User: The target is a DUF4164 domain-containing protein from Alphaproteobacteria.

Target sequence: MSLSPHDFNLRNHCRSLRTEMAGVRSDLSRLETERSDLRQEWERITSERHDGATGDRLEAIKAEQGRLRGRINVSETLIRQANERLKALTNDWDISGCNRA

Starting minibinder: MRLRFEDRRDDDGDPYVEVSVLKDGRTFGLEVGYDDRDDGTRTYRLNLFEVKNNRIKEVKPAIVTVPPSDLRSLVLSFLNS

Predicted structure:
């Protein structure tokens, strides 16, 4: 049985959306895990700082805090961008009618 | 190249500056932390990050202790190195 040109194009569009949405969700899962790990390291090194670190060790801790803070900030930006992309894809999925295809 | 500086505080309460490049399509961030010292000098900690394939890469960490400096000049020198 052949599909109309419209039905064939819709099916292909919905499949493409499903594939991209899956990729964005995978990226989001990885980014959220990385952010969680970075926050855990932040808490650990911040705890060491306030447990009496001084001198060269204190300077090393502050440098590491800067690196961790930067990575956390970038990860939060990437997570926000991934969420925005997923929202746009979901809207396209709904407008296109992919739930009925 | 235009730069925008935003004052921020981290979760430990320390101040830092986030630097944004205001031109087409950059996939990196620059953050500048600092401490004032009793002798009147300031320690700056500069961290440049690049994003590739949704993965974060640290590119250019630098730590300098100098008299308090014009932050714009310091950042421009760092980015051009």
């Amino acid at each position: 049985m052949s599909l109309s040109p419209h039905d064939f194009n819709l099916r292909n569009h919905c499949r493409s959306l499903r594939t991209e949405m899956a990729g964005v969700r995978s990226d989001l899962s990885r980014l959220e895990t990385e952010r969680s790990d970075l926050r855990q390291e932040w808490e650990r090194i911040t705890s060491e700082r306030h447990d009496g670190a001084t001198g060269d060790r204190l300077e090393a801790i502050k440098a590491e805090q800067g690196r961790l803070r930067g990575r956390i900030n970038v990860s939060e930006t990437l997570i926000r961008q991934a969420n925005e992309r997923l929202k746009a894809l979901t809207n396209d999925w709904d407008i296109s009618g992919c739930n009925r295809a | 190249m235009r730069l925008r500086f935003e004052d921020r505080r981290d979760d430990d309460g320390d101040p830092y500056v986030e630097v944004s490049v205001l031109k087409d399509g950059r996939t990196f961030g620059l953050e500048v932390g600092y401490d004032d010292r009793d002798d009147g000098t300031r320690t700056y900690r500069l961290n440049l990050f690049e994003v590739k394939n949704n993965r974060i890469k640290e590119v250019k960490p630098a730590i300098v202790t100098v008299p308090p400096s014009d932050l714009r000049s310091l950042v421009l020198s760092f980015l051009n190195s």

Every structure and every effect on binding here is a computed prediction, not a measurement.

Is binding predicted to be tighter or looser after D10→K/E58→D? The binder's strand residue D10 lies against target W42 and salt-bridges to target R69, while its loop residue E58 touches target R67.

Advisor: Much looser, by prediction, with no reliable bound structure. Lysine would put a positive charge beside target R69, a plausible cause, though the shorter D58 may contribute.

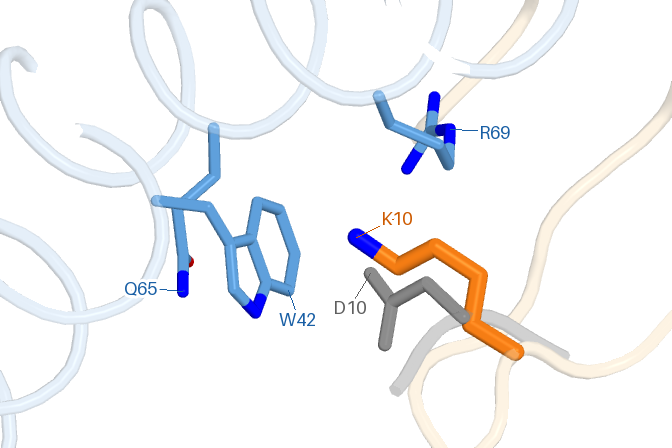
D10→K overlaid on the starting pose near target W42, Q65 and R69, with the old side chain gray, the new one orange and target residues blue. Throughout, dashed lines are the polar contacts of just the one model drawn; a bond that most other predictions lack is treated as absent in the text.

User: Relative to the running best, is D12→E/E31→G a tighter or looser predicted binder? Binder D12, in a loop, touches target W42 and T46, pairs with R49 and hydrogen-bonds to H50 and Q65. Binder E31, on a strand, pairs with target R69 and hydrogen-bonds to N73 and the G70 backbone.

Advisor: Far looser in the model, which cannot place it convincingly. The longer E12 may overshoot its polar partners, and glycine can destabilize a strand, but the effects are inseparable here.

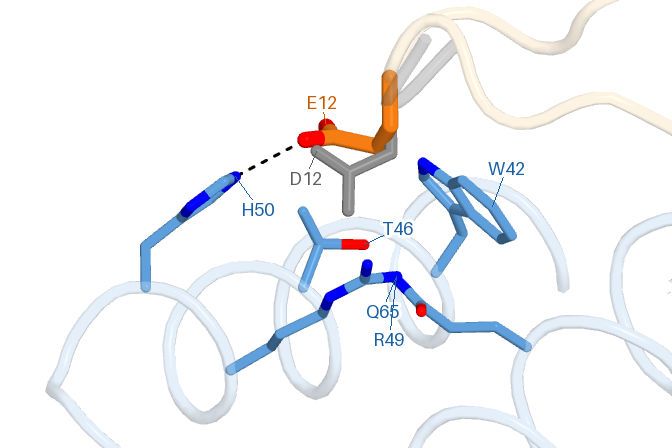
D12→E near target W42, T46, R49, H50 and Q65.

User: Where does R37→D/I56→L land relative to the running best? The binder's strand residue R37 grazes target E59, and its loop residue I56 rests on target R71, V74, S75 and L78.

Advisor: Far below it, with no dependable pose predicted. Aspartate might repel target E59, or leucine's branching might fit poorly, but neither explanation is established.

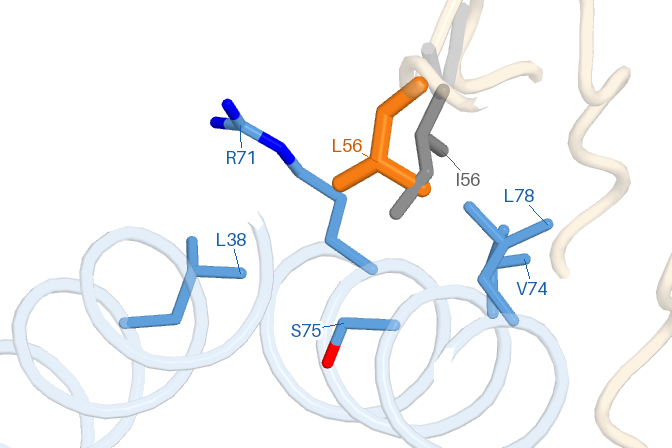
I56→L near target R71, V74, S75 and L78.

User: Would T41→E/F49→Y help or hurt the modelled interaction? On the same binder strand, T41 makes no lasting target contact, while F49 covers target R67, G70, R71 and V74.

Advisor: Hurt, badly: the predicted docking becomes unreliable. Target G70 has no side chain, leaving a shallow patch of helix that may suit a nonpolar ring better than one bearing a hydroxyl.

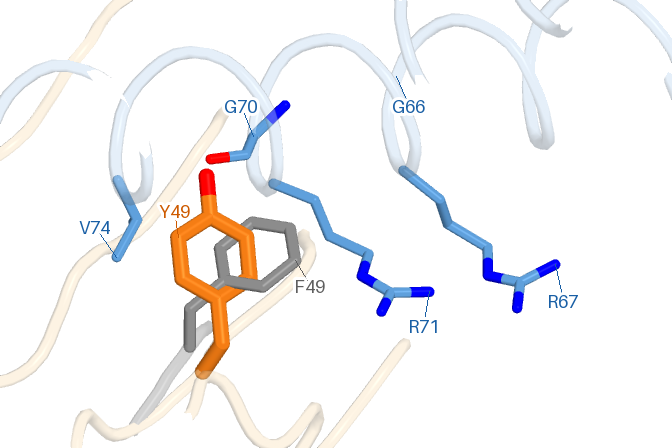
F49→Y near target R67, G70, R71 and V74.

User: Is F49→Y/V66→I likely to gain or lose affinity? This changes the same binder ring along with V66, a strand residue with no consistent target contact.

Advisor: Likely to lose a great deal, again without a credible complex. Both tyrosine variants suffer with different partners away from the interface, which points toward the hydroxyl without isolating it.

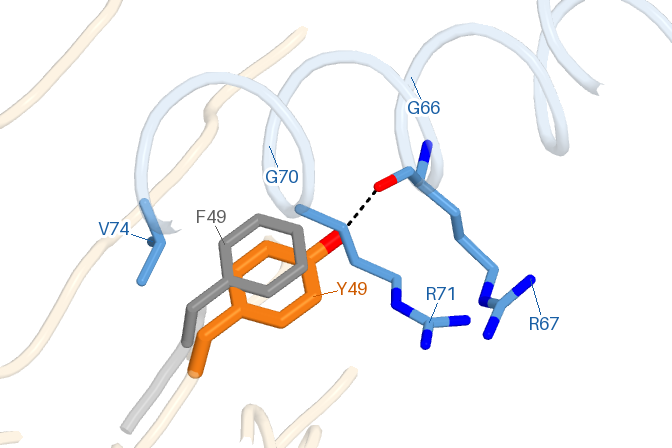
F49→Y beside target G66, R67, G70, R71 and V74.

User: Tighter or looser predicted binding after N47→D/F49→Q? Binder N47 leans on target R67, next to strand neighbor F49 on the G70 patch.

Advisor: Much looser, the model suggests, and the pose is uncertain. Glutamine probably gives up useful nonpolar packing, and any attraction between D47 and target R67 does not rescue the variant.

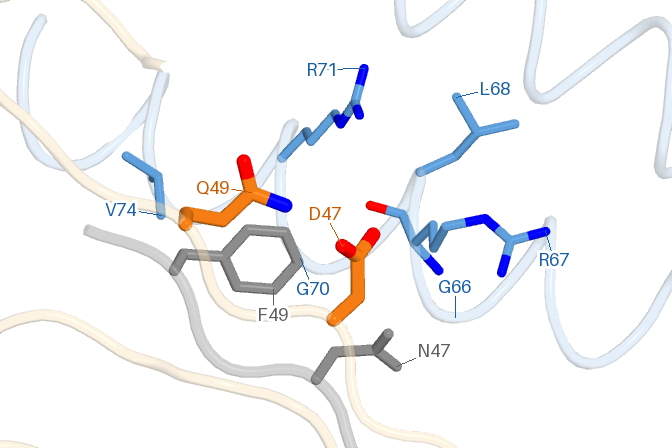
N47→D/F49→Q near target R67, G70, R71 and V74.

User: Is G33→L/I63→L modelled as a tighter or looser binder than the running best? Both sit on binder strands, G33 brushing target R69 and I63 brushing target A63.

Advisor: Far looser, with no trustworthy placement predicted. Such faint contacts explain little, although leucine may need room that glycine does not.

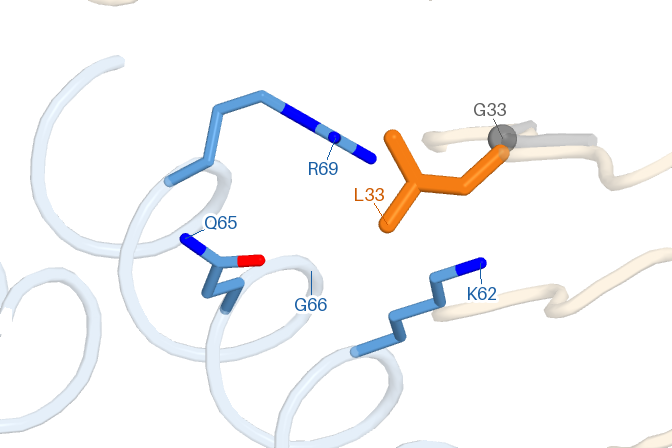
G33→L overlaid on the starting pose near target K62, Q65, G66 and R69.

User: Where does E31→I/N54→G land against the running best? Binder E31 engages target R69, G70 and N73, while the binder's loop residue N54 hydrogen-bonds to target D27 and, through its backbone, R30.

Advisor: About on par in the prediction. Binder I31 settles on target G70, and G54 only skims target R30, L31 and L78. The salt bridge from binder D10 to target R69 passes to D11, and binder D12 leaves target W42. The original polar bonds at positions 31 and 54 appear dispensable, perhaps because the new contacts compensate.

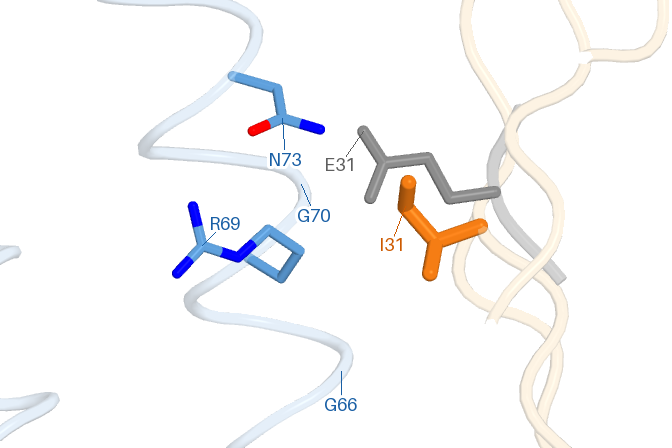
E31→I near target G66, R69, G70 and N73.

User: Would E31→D/L71→F help or hurt predicted binding? Binder E31 has those same polar bonds, and L71, in the binder's helix, has no regular contact with the target.

Advisor: Help, according to the model, and both replacements carry forward into the running best. Binder D31 keeps the salt bridge to target R69 and sits against G70, dropping the hydrogen bonds. A shorter acid may fit this close approach better, though F71, still away from the target, could act through the fold.

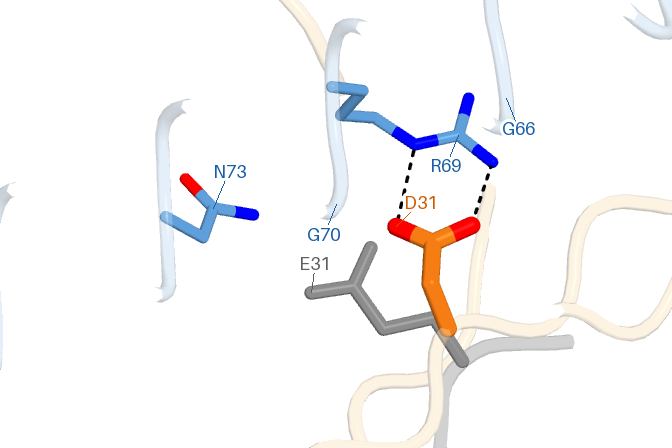
E31→D near target G66, R69, G70 and N73.

User: Is D10→E/Y16→V likely to gain or lose affinity? Binder D10 contacts target W42 and R69, while the binder's strand residue Y16 lies on target R69 and hydrogen-bonds to N73.

Advisor: Likely to lose affinity. Binder E10 makes no stable contact, and V16 retains only the packing on target R69. Binder D31 now leans on R69 too, but D11 leaves target W42 and D12 loses its bonds to target R49 and H50. The longer acid may dislodge this loop.

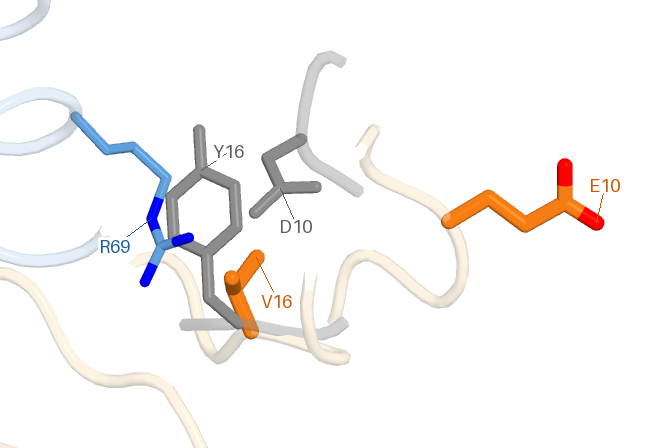
D10→E/Y16→V near target R69, with the earlier binder overlaid on the new pose.

User: Tighter or looser modelled binding after Y16→V/N47→F? Binder Y16 meets target R69 and N73, and binder N47 meets target R67.

Advisor: Neither, really, is predicted, so the running best stays. Binder V16 still touches target R69, and F47 spreads across target A63, G66 and R67, possibly offsetting the lost hydrogen bond. The acidic loop shifts, with binder D10 and D11 leaving target W42 and D12 hydrogen-bonding to it. Valine's tolerance here casts suspicion on D10→E in the previous variant.

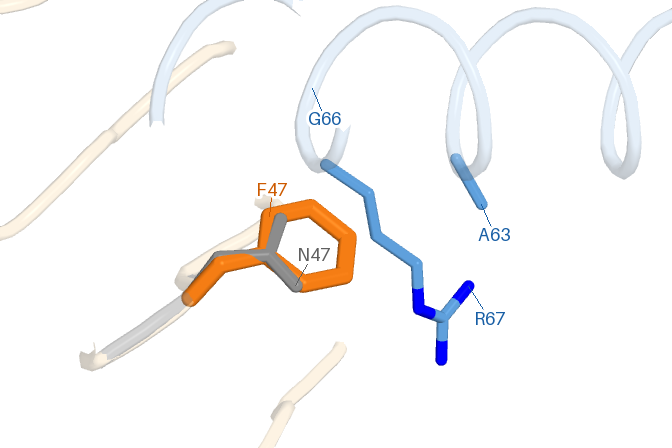
N47→F near target A63, G66 and R67.

User: Relative to the running best, is V32→E/N54→F predicted to bind more tightly or loosely? The binder's strand residue V32 just reaches target R69, and its N54 bonds to target D27 and R30.

Advisor: Far more loosely, by prediction. Binder F54 keeps the backbone bond to target R30 and touches D27, L31, L78, Q81 and A82, yet E32 finds no partner. Binder D10 stops packing against target R69, and D11 and D12 leave target W42. The bulky ring may shift the binder, or glutamate may disturb its sheet.

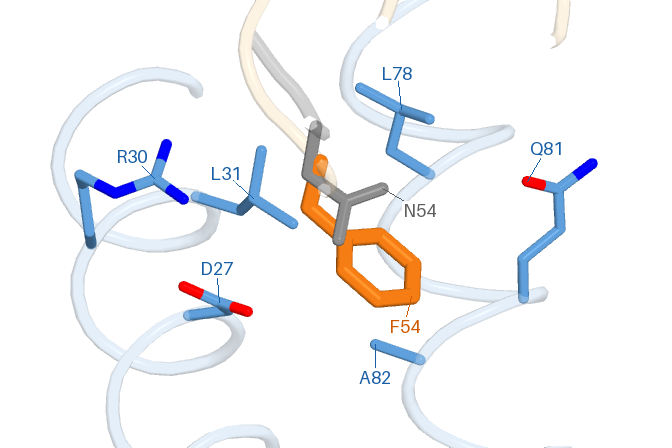
N54→F near target D27, R30, L31, L78, Q81 and A82.

User: Where does N47→D/V51→F land relative to the running best? Along one binder strand, N47 touches target R67 and V51 touches target L78.

Advisor: Far below it, with no convincing complex predicted. Phenylalanine may crowd target L78. Aspartate at binder position 47 is also suspect, since both variants containing it fare poorly, though neither isolates it.

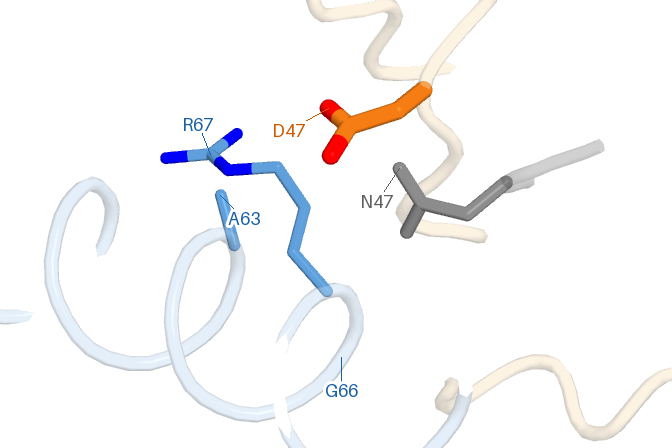
N47→D overlaid on the running best's pose near target A63, G66 and R67.

User: Would F49→L/R55→Y help or hurt the modelled interaction? Binder F49 covers target R67, G70, R71 and V74, and the binder's loop residue R55 rests against the like-charged target R30.

Advisor: Neither, really, in the prediction. Binder L49 holds target G70, R71 and V74 but misses R67, Y55 touches and hydrogen-bonds to target R30, and binder D11 leaves target W42. Position 49 seems to need nonpolar bulk more than a ring, although relieving repulsion at 55 could mask a cost.

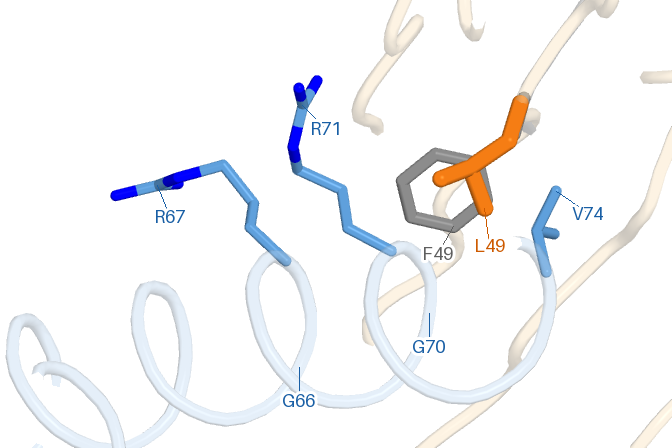
F49→L near target R67, G70, R71 and V74.

User: Is Y16→V/I56→Y likely to gain or lose affinity? Binder Y16 contacts target R69 and N73, and binder I56 now rests on target R71 and V74.

Advisor: Likely to lose heavily, with no secure docking. Since V16 is tolerated alongside F47, the large ring at 56 may be the problem, unless valine depends on that partner.

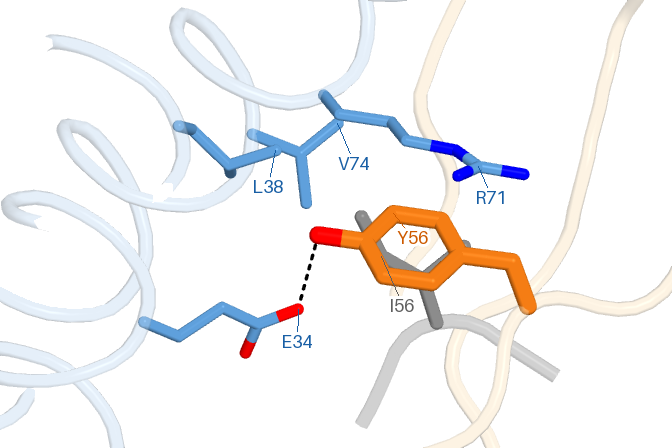
I56→Y near target E34, L38, R71 and V74.

User: Tighter or looser predicted binding after R45→E/F49→E? Binder R45 lies against target K62 and A63, on the same strand as F49 over the G70 patch.

Advisor: Much looser in the model, which yields no reliable pose. Despite the target's nearby positive charges, glutamate is probably a poor cover for G70 and V74, and E45 could also repel target E59.

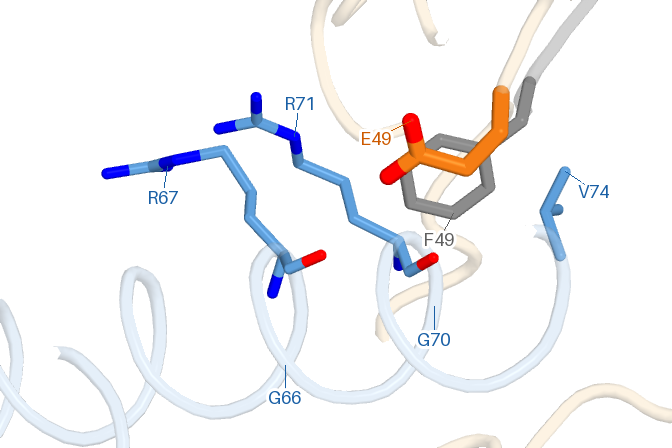
F49→E near target R67, G70, R71 and V74.

User: Is D14→E/F49→D a tighter or looser predicted binder than the running best? Binder D14, on a strand, salt-bridges to target R49, and binder F49 sits on the G70 patch.

Advisor: Far looser, and its computed placement is doubtful. E14 preserves the charge but changes the reach, while D49 presumably sacrifices packing and puts a charge against a nonpolar surface.

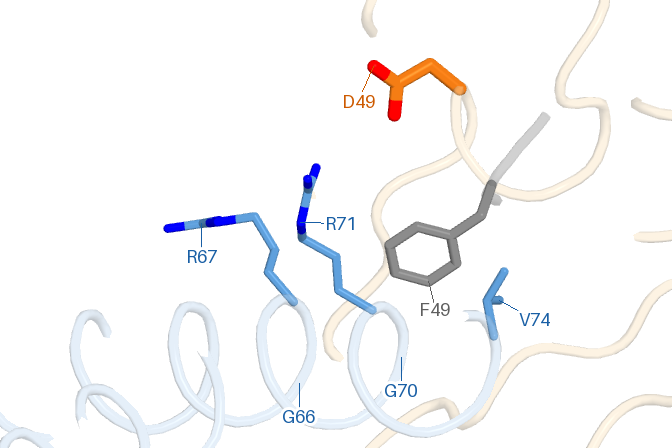
F49→D overlaid on the running best's pose near target R67, G70, R71 and V74.

User: Where does D35→G/F49→R land against the running best? The binder's strand residue D35 pairs with target K62 close to the like-charged E59, and binder F49 lies between target R67 and R71.

Advisor: Far below it, without a believable predicted complex. Glycine removes a salt bridge, and arginine would sit among the target's own arginines, so either could do harm.

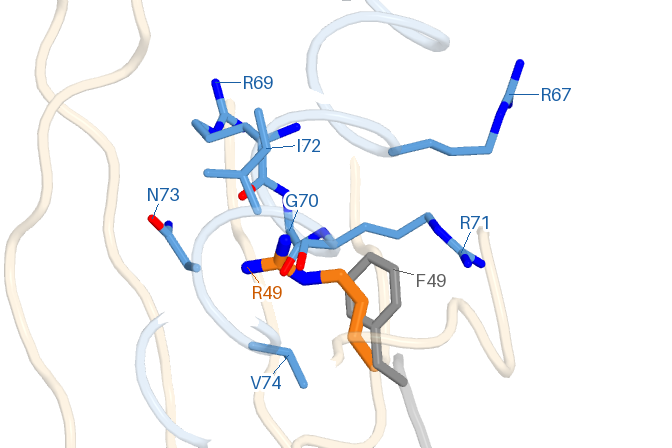
F49→R overlaid on the running best's pose near target R67, G70, R71 and V74.

User: Would E18→W/I56→K help or hurt predicted binding? The binder's strand residue E18 hardly reaches target N73, while its I56 rests on target R71 and V74.

Advisor: Help, by prediction, and both replacements enter the running best. Binder W18 lies across target G70 and N73, while K56 has no persistent contact. Its loop rearranges: binder N53 takes over from N54 in bonding to target D27 and R30, R55 stops packing on R30, and binder K57 pairs with target E34. The broad ring and the shifted loop could each supply the gain.

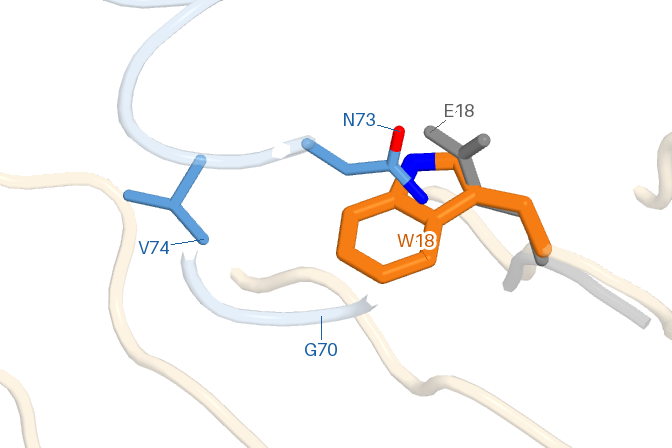
E18→W near target G70, N73 and V74.

User: Which design is best overall, and what does this target want from a binder?

Advisor: The best carries E18→W/E31→D/I56→K/L71→F. Its modelled interface is confident, and it is predicted to bind far better than the start.

Final sequence: MRLRFEDRRDDDGDPYVWVSVLKDGRTFGLDVGYDDRDDGTRTYRLNLFEVKNNRKKEVKPAIVTVPPSDFRSLVLSFLNS

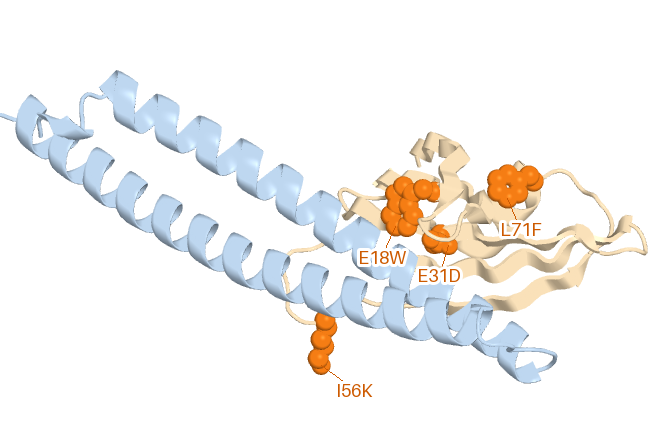
The final complex, with the target pale blue, the binder pale orange and side chains that differ from the start as orange spheres.

The predictions favor a sheet laid across the target's helices, with nonpolar packing flanked by charge pairs. Binder position 49 wants phenylalanine, or perhaps leucine, over target G70 and V74. Binder W18 extends that cover to target N73, and V51 meets target T77 and L78.

Short acids suit the target's basic side chains: binder D10 and D31 face target R69, D12 and D14 face R49, and D35 faces K62, with the acidic loop resting on target W42. In return, binder R45 and K57 meet target E59 and E34, and binder N53 bonds to target D27 and R30. Binder positions 16, 31, 47, 54 and 55 tolerate some substitution, and 56 need not be hydrophobic.

Because every variant pairs its replacements, individual blame remains an inference. Still, the predictions favor avoiding polar or charged side chains at binder position 49, tyrosine included, along with longer acids or a reversed charge around 10 to 14, aspartate at 47, and added bulk at 33 or rings at 51, 54 and 56.